The target is the RNase adapter RapZ from Neisseria.

Target sequence: MKIVLISGLSGSGKSVALKLLEDLGYYCVDNLPIKLLPDLVAYHAESSEVTQLGISIDIRSRIDIKEAQTQIQALREQGHEVEILFLEAEEGVLVRRFSETRRSHPLSGQTLTLLESLQQEKTWLFPLREAAYCIDTSKMNAQQLHHTVQQWLKHERQGLLVILESFVFKYGVPSNVDFLF

Starting minibinder: HPRLTFASALLPLVEHKARQRGIPASSLHSAAGRRAFARSLSPAELEYYREIIRYLMEFRRENADDEELNTPEMAAIYDFFELLLDEVERAQ

This is the structural model for those sequences.
């Protein structure tokens, strides 16, 4: 099964990326607690009706980050194709986006300012970010983010397509061989 | 496929688990059925569901003003999980 996990800094555009996956025919779930991920994958893998999952994951603590890494590794060992998309933006851009939407940061409100909350979020998410394809959304609108994510998904397929084209060019397609990919 | 909240994704998983325990999914709409389901769970399973459903209730409160997340259909799903949480906590 192919699984695209969407992570990133709060306010970076995760819901826009998830909407694109939905439009591309992915079975999409928003704000999934990481503990549910193995059961969700096992359930849909058993049915064979769903081949592509688009999941926005919610990570609220450093313990959840370590659990996420463990579960991603386990899913890959089970033979699932797991890709991680990490969305980020400059702190000033994120502060402006929060101001415009009047939303609270998940870590804000008691002892941390918005900026301190963003900085702590960056620190906690750093291990996940290192394993991900990163997109800086600071200067992007929704359409530009859609295009960038589409190109990323296309480039993964182009690697396979390039190999197939080289094979066909070199040897041709025999009349009795029906498609290798 | 329309995007699902995780509440909508969780419901069929709970129904599947109930069927594995010989509990008809339709019975989960009654207090007796929810209690039977909770009593069928191990201590680890009870804590797993307690944590996930509590997170769902927190998500509901944090997004109470979002009309797209609080349709009548979603309200029914949230209400079910609130009632299920009561039975899960009682079984602990």

Every structure and every effect on binding described here comes from computation rather than experiment.

The first variant combines P12I, H16Y and Y55Q, and predicted binding is about unchanged. Binder positions 12 and 16 both keep their contact with the target's Tyr43, and the new Tyr16 adds a hydrogen bond to its Glu46. Gln55, however, gives up the tyrosine's packing against target Pro33 and Arg60 and its hydrogen bond to Asp58. Gains and losses may cancel. The starting design remains the parent, the design on which new replacements are made.

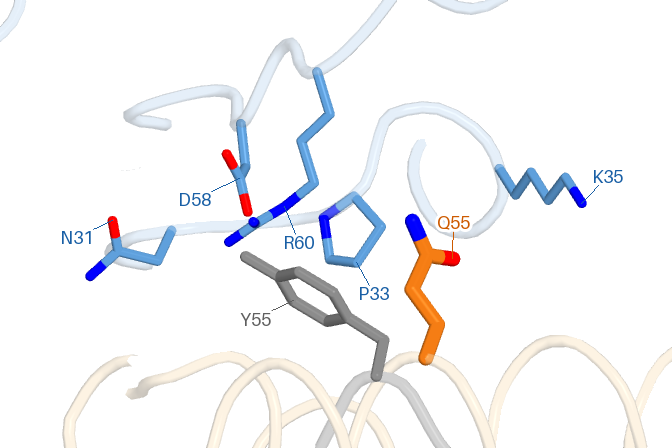
Y55Q beside target Pro33, Asp58 and Arg60, with the old side chain in gray, the new one in orange and target residues in blue. Throughout, dashed lines are the polar contacts of just the one model drawn; the text follows the consensus of the predictions, so the two can differ.

With R3M and P12I, predicted binding is stronger. Arg3, in the binder's strand, forms a salt bridge with target Glu22. Methionine trades that charge pair for broader packing across target Leu18, Glu22, Cys28 and Asp30, plus a backbone hydrogen bond to Glu22. Ile12 rests on target Tyr43, as proline did. The better-seated strand is a plausible cause, though neither replacement is tested alone. Both are carried forward.

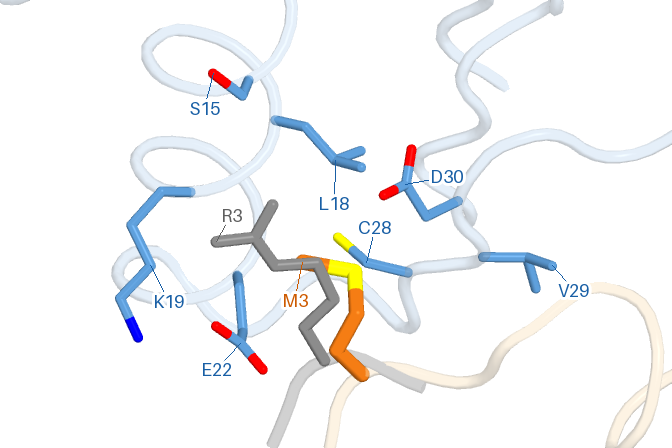
R3M among target Leu18, Glu22, Cys28 and Asp30.

A variant carrying M3R, I52N and Y55R underperforms the new parent in silico. Arg3 keeps methionine's contacts and adds salt bridges to target Glu22 and Asp30, so the trouble may lie in the binder's fourth helix. There, Asn52 loses contact with target Pro33, while Arg55 drops tyrosine's hydrogen bonds to the target backbone and sits near the like-charged Arg60, despite pairing with target Asp64.

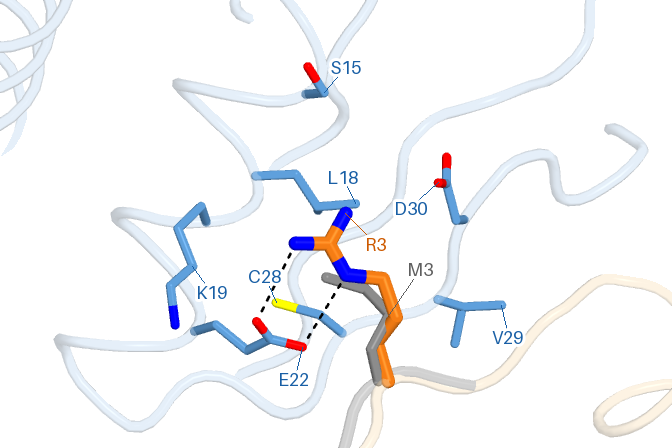
M3R with target Leu18, Glu22, Cys28 and Asp30 nearby.

The pair Y55W and F59M is computed to be unfavorable. Trp55 spreads over target Pro33, Asp58, Arg60 and Ser61, but lacks tyrosine's hydrogen bonds to the backbone of the last two. Met59 touches target Asn31, as phenylalanine did. Wider coverage may not repay the lost polar bonds, and the parent stays.

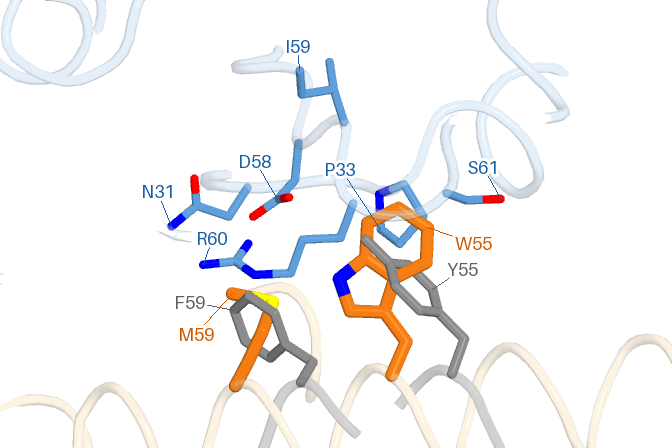
Y55W and F59M near target Asn31, Pro33, Arg60 and Ser61.

The modelled interaction gets stronger with H16W, Y48H and Y55R. In the binder's first helix, His16 touches only target Tyr43, whereas tryptophan covers Ala42, Tyr43 and Glu46 and hydrogen-bonds to the glutamate. A broad ring bearing a hydrogen-bond donor suits this partly nonpolar, partly acidic patch. Meanwhile, His48 only grazes target Lys35 and Asp39, which tyrosine held with hydrogen bonds, and Arg55 leaves the old contacts to lean on target Arg62. Trp16 looks the likeliest contributor, but that is an inference, and all three enter the parent together.

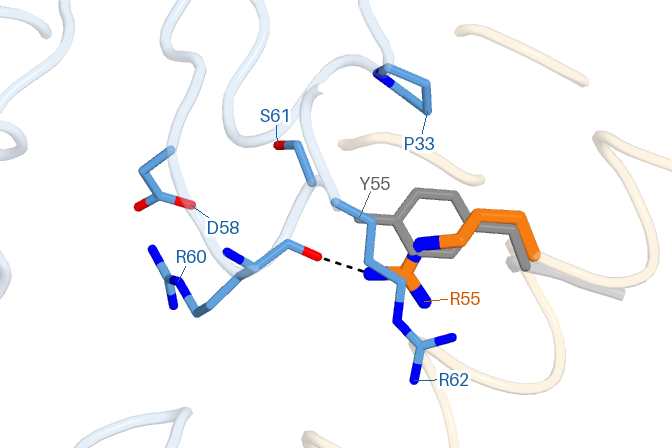
Y55R alongside target Pro33, Arg60, Ser61 and Arg62.

Introducing L10G and L13Y gives what is expected to be a much weaker binder. In the parent, both leucines touch target Leu36, and Leu13 also meets Asp39, Leu40 and Tyr43. The variant cannot be placed reliably on the target, so its contacts are unknown. Glycine probably removes packing and loosens the helix, while tyrosine may be too bulky for the site.

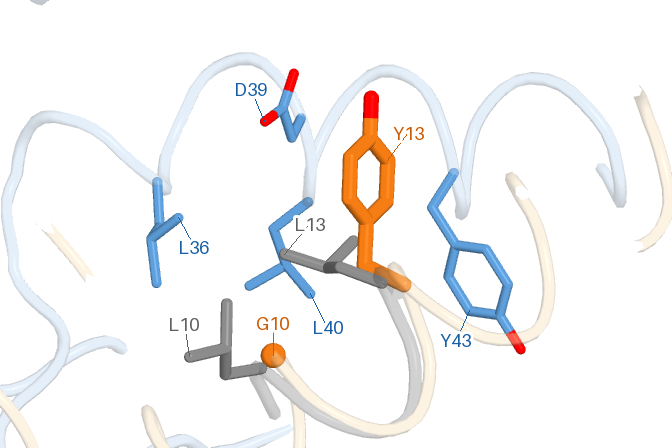
L10G and L13Y laid onto the parent's pose, by target Leu36, Asp39, Leu40 and Tyr43.

F6K together with L13F makes predicted binding far weaker. The binder's Phe6 normally lies against target Pro33 and Leu36, a nonpolar surface with little to offer a charged lysine. Phe13 might also crowd the space that leucine fills. No dependable model of the complex emerges, and either replacement could be responsible.

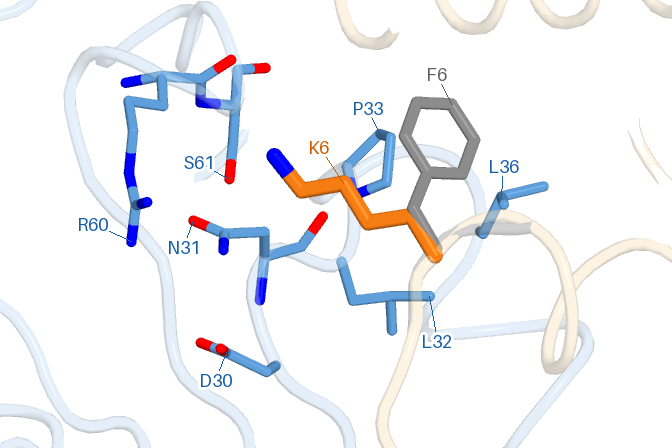
F6K overlaid on the parent's pose, near target Asp30, Pro33 and Leu36.

Next come F6I and R55K, which underperform in silico by a wide margin. Both sound conservative, since one stays hydrophobic and the other positive, yet the binding arrangement becomes uncertain. Branched isoleucine may be a poor stand-in for a flat ring against target Pro33 and Leu36, although altering the binder's contact with target Arg62 could also matter.

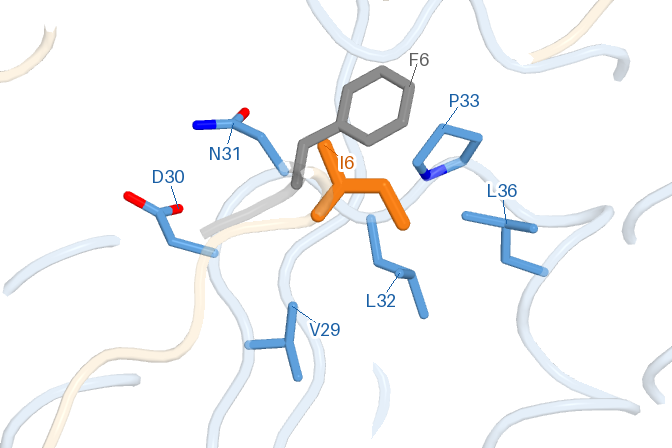
F6I placed on the parent's pose, with target Leu32, Pro33 and Leu36.

The combination of L4F and L13M is computed to be strongly unfavorable. The binder's Leu4 pairs backbone to backbone with Cys28 and Asp30 of a target strand, its side chain resting on Tyr27 and Val29. Phe4 keeps the pairing but loses Val29, and binder Phe6 loses its backbone bond to target Asp30. Met13 touches the same residues as leucine. A disturbed strand may contribute, but these modest changes do not fully explain so large a drop.

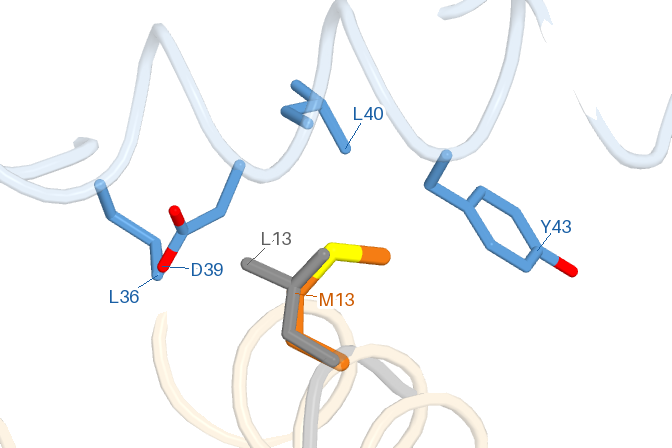
L13M against target Leu36, Asp39, Leu40 and Tyr43.

With F6Q, E58W and F59Y, the modelled interaction holds roughly steady. Gln6 keeps target Pro33 and hydrogen-bonds to the backbone of Asn31, perhaps offsetting lost contacts with Leu36 and Asp30. Binder position 58 exchanges a salt bridge to target Arg62 for packing on Arg60, and Tyr59 only brushes target Asn31. Binder Arg55 also gains a salt bridge to target Asp64. A ring at position 6 is thus dispensable in this setting, but the parent is retained.

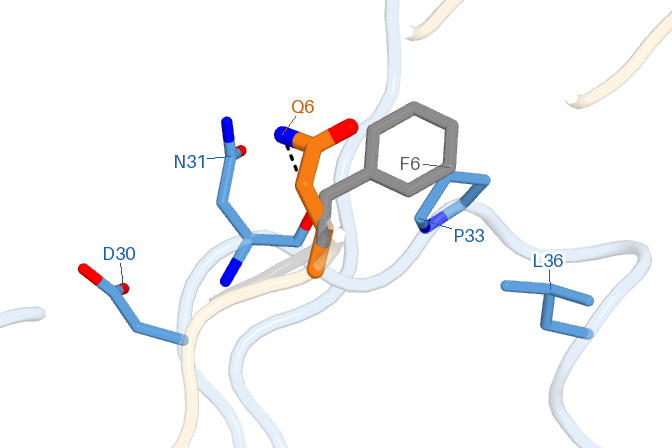
F6Q next to target Asp30, Asn31, Pro33 and Leu36.

The variant with W16Y and H48M is expected to be a far weaker binder. Tyr16 preserves the contacts with target Tyr43 and Glu46, hydrogen bond included, but no longer reaches Ala42. Met48, like histidine, only skims target Lys35 and Asp39. A smaller ring at 16 and a nonpolar side chain beside charges may both cost something, though the contacts leave the size of the loss unexplained.

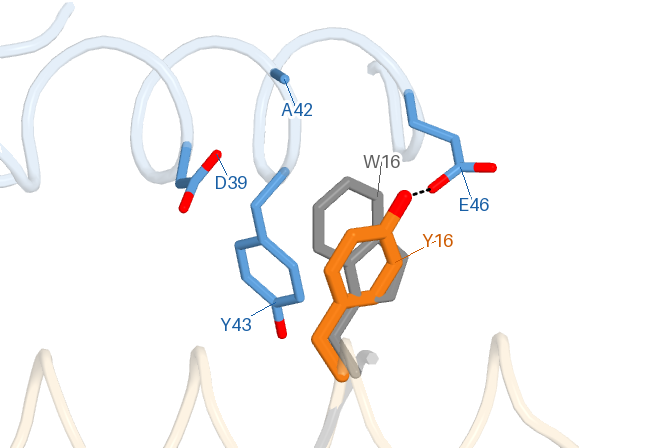
W16Y facing target Ala42, Tyr43 and Glu46.

After A9G, R55Y and E58R, predicted binding is much weaker. The parent's Ala9 makes only light contact with target Val29 and Leu32, but glycine could destabilize the helix that carries Leu10 and Leu13. Binder Glu58 pairs with target Arg62, so reversing its charge could turn attraction into repulsion. Without a trustworthy pose, both ideas remain tentative.

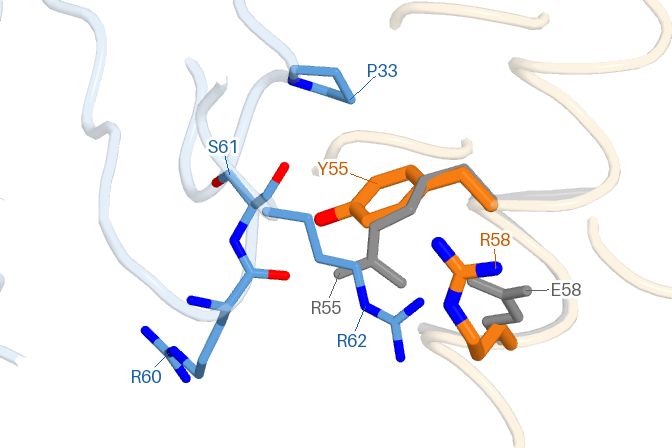
R55Y and E58R superimposed on the parent's pose, near target Arg60, Ser61 and Arg62.

P2H with I52N outperforms the parent in silico. Pro2 hardly engages the target, whereas His2 lies against target Tyr27 and forms a backbone hydrogen bond with Cys28. Proline has no backbone NH to donate, so replacing it plausibly extends the strand pairing. Asn52 keeps target Leu36 but releases Pro33 and Lys35. Nearby, binder His48 gains a hydrogen bond to target Asp39, and binder Glu51 settles against Lys35. Both replacements are kept, though their separate effects are unknown.

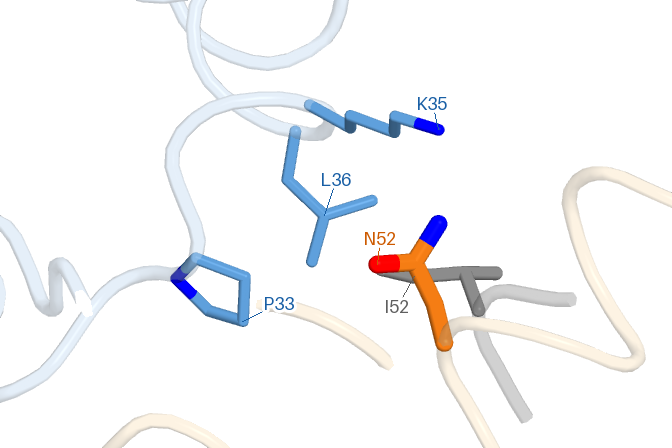
I52N beside target Pro33, Lys35 and Leu36.

The modelled interaction gets far weaker with L4R, L13E and N52D. All three put charge where the parent touches nonpolar target side chains: Tyr27 and Val29 for position 4, Leu36 and Tyr43 for 13, and Leu36 for 52. No reliable pose results. Burying these charges is probably costly, and Glu13 might also repel target Asp39.

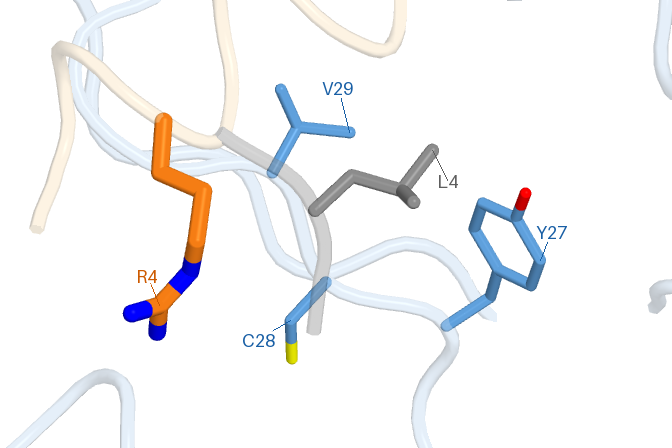
L4R laid onto the parent's pose, by target Tyr27, Cys28 and Val29.

L10F and R55E leave predicted binding about where it was. Phe10 touches target Leu36 as leucine did, while binder Leu13 shifts its contact from Leu36 to Leu40. In this parent, Arg55 pairs with target Asp58 but lies close to the positive Arg60. Glu55 abandons both and just grazes target Pro33, perhaps shedding an attraction and a repulsion together. Neither replacement is adopted.

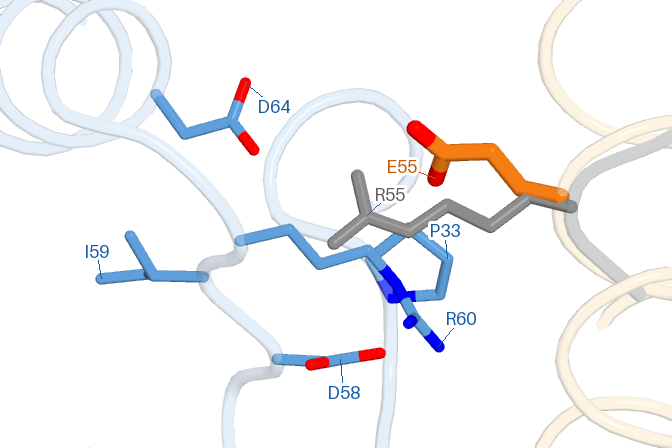
R55E near target Pro33, Asp58 and Arg60.

The best design carries P2H, R3M, P12I, H16W, Y48H, I52N and Y55R. It is expected to be a much stronger binder than the starting design, and its interface is predicted with confidence.

Final sequence: HHMLTFASALLILVEWKARQRGIPASSLHSAAGRRAFARSLSPAELEHYRENIRRLMEFRRENADDEELNTPEMAAIYDFFELLLDEVERAQ

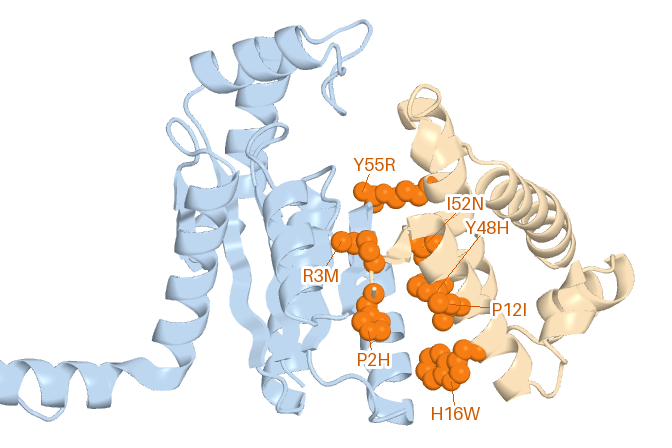
The whole final complex, with the target in pale blue, the binder in pale orange and side chains that differ from the start as orange spheres.

The predictions favor a binder whose backbone pairs with the target's strand at Cys28 and Asp30. That means histidine rather than proline at binder position 2, methionine at 3 and leucine at 4. Along the first helix, they favor Phe6 over target Pro33 and Leu36, leucine or phenylalanine at 10, and leucine at 13, with Ile12 and a broad Trp16 against target Tyr43. Glutamine is tolerated at 6 in one combination.

The fourth helix supplies polar partners: binder His48, Glu51 and Glu62 meet target Asp39, Lys35 and Arg60, respectively, while position 55 accepts varied side chains. Because replacements come in groups, the warnings are inferences, but the predictions argue against charges at 4, 6 or 13, aromatic rings at 4 or 13, and glycine in the first helix.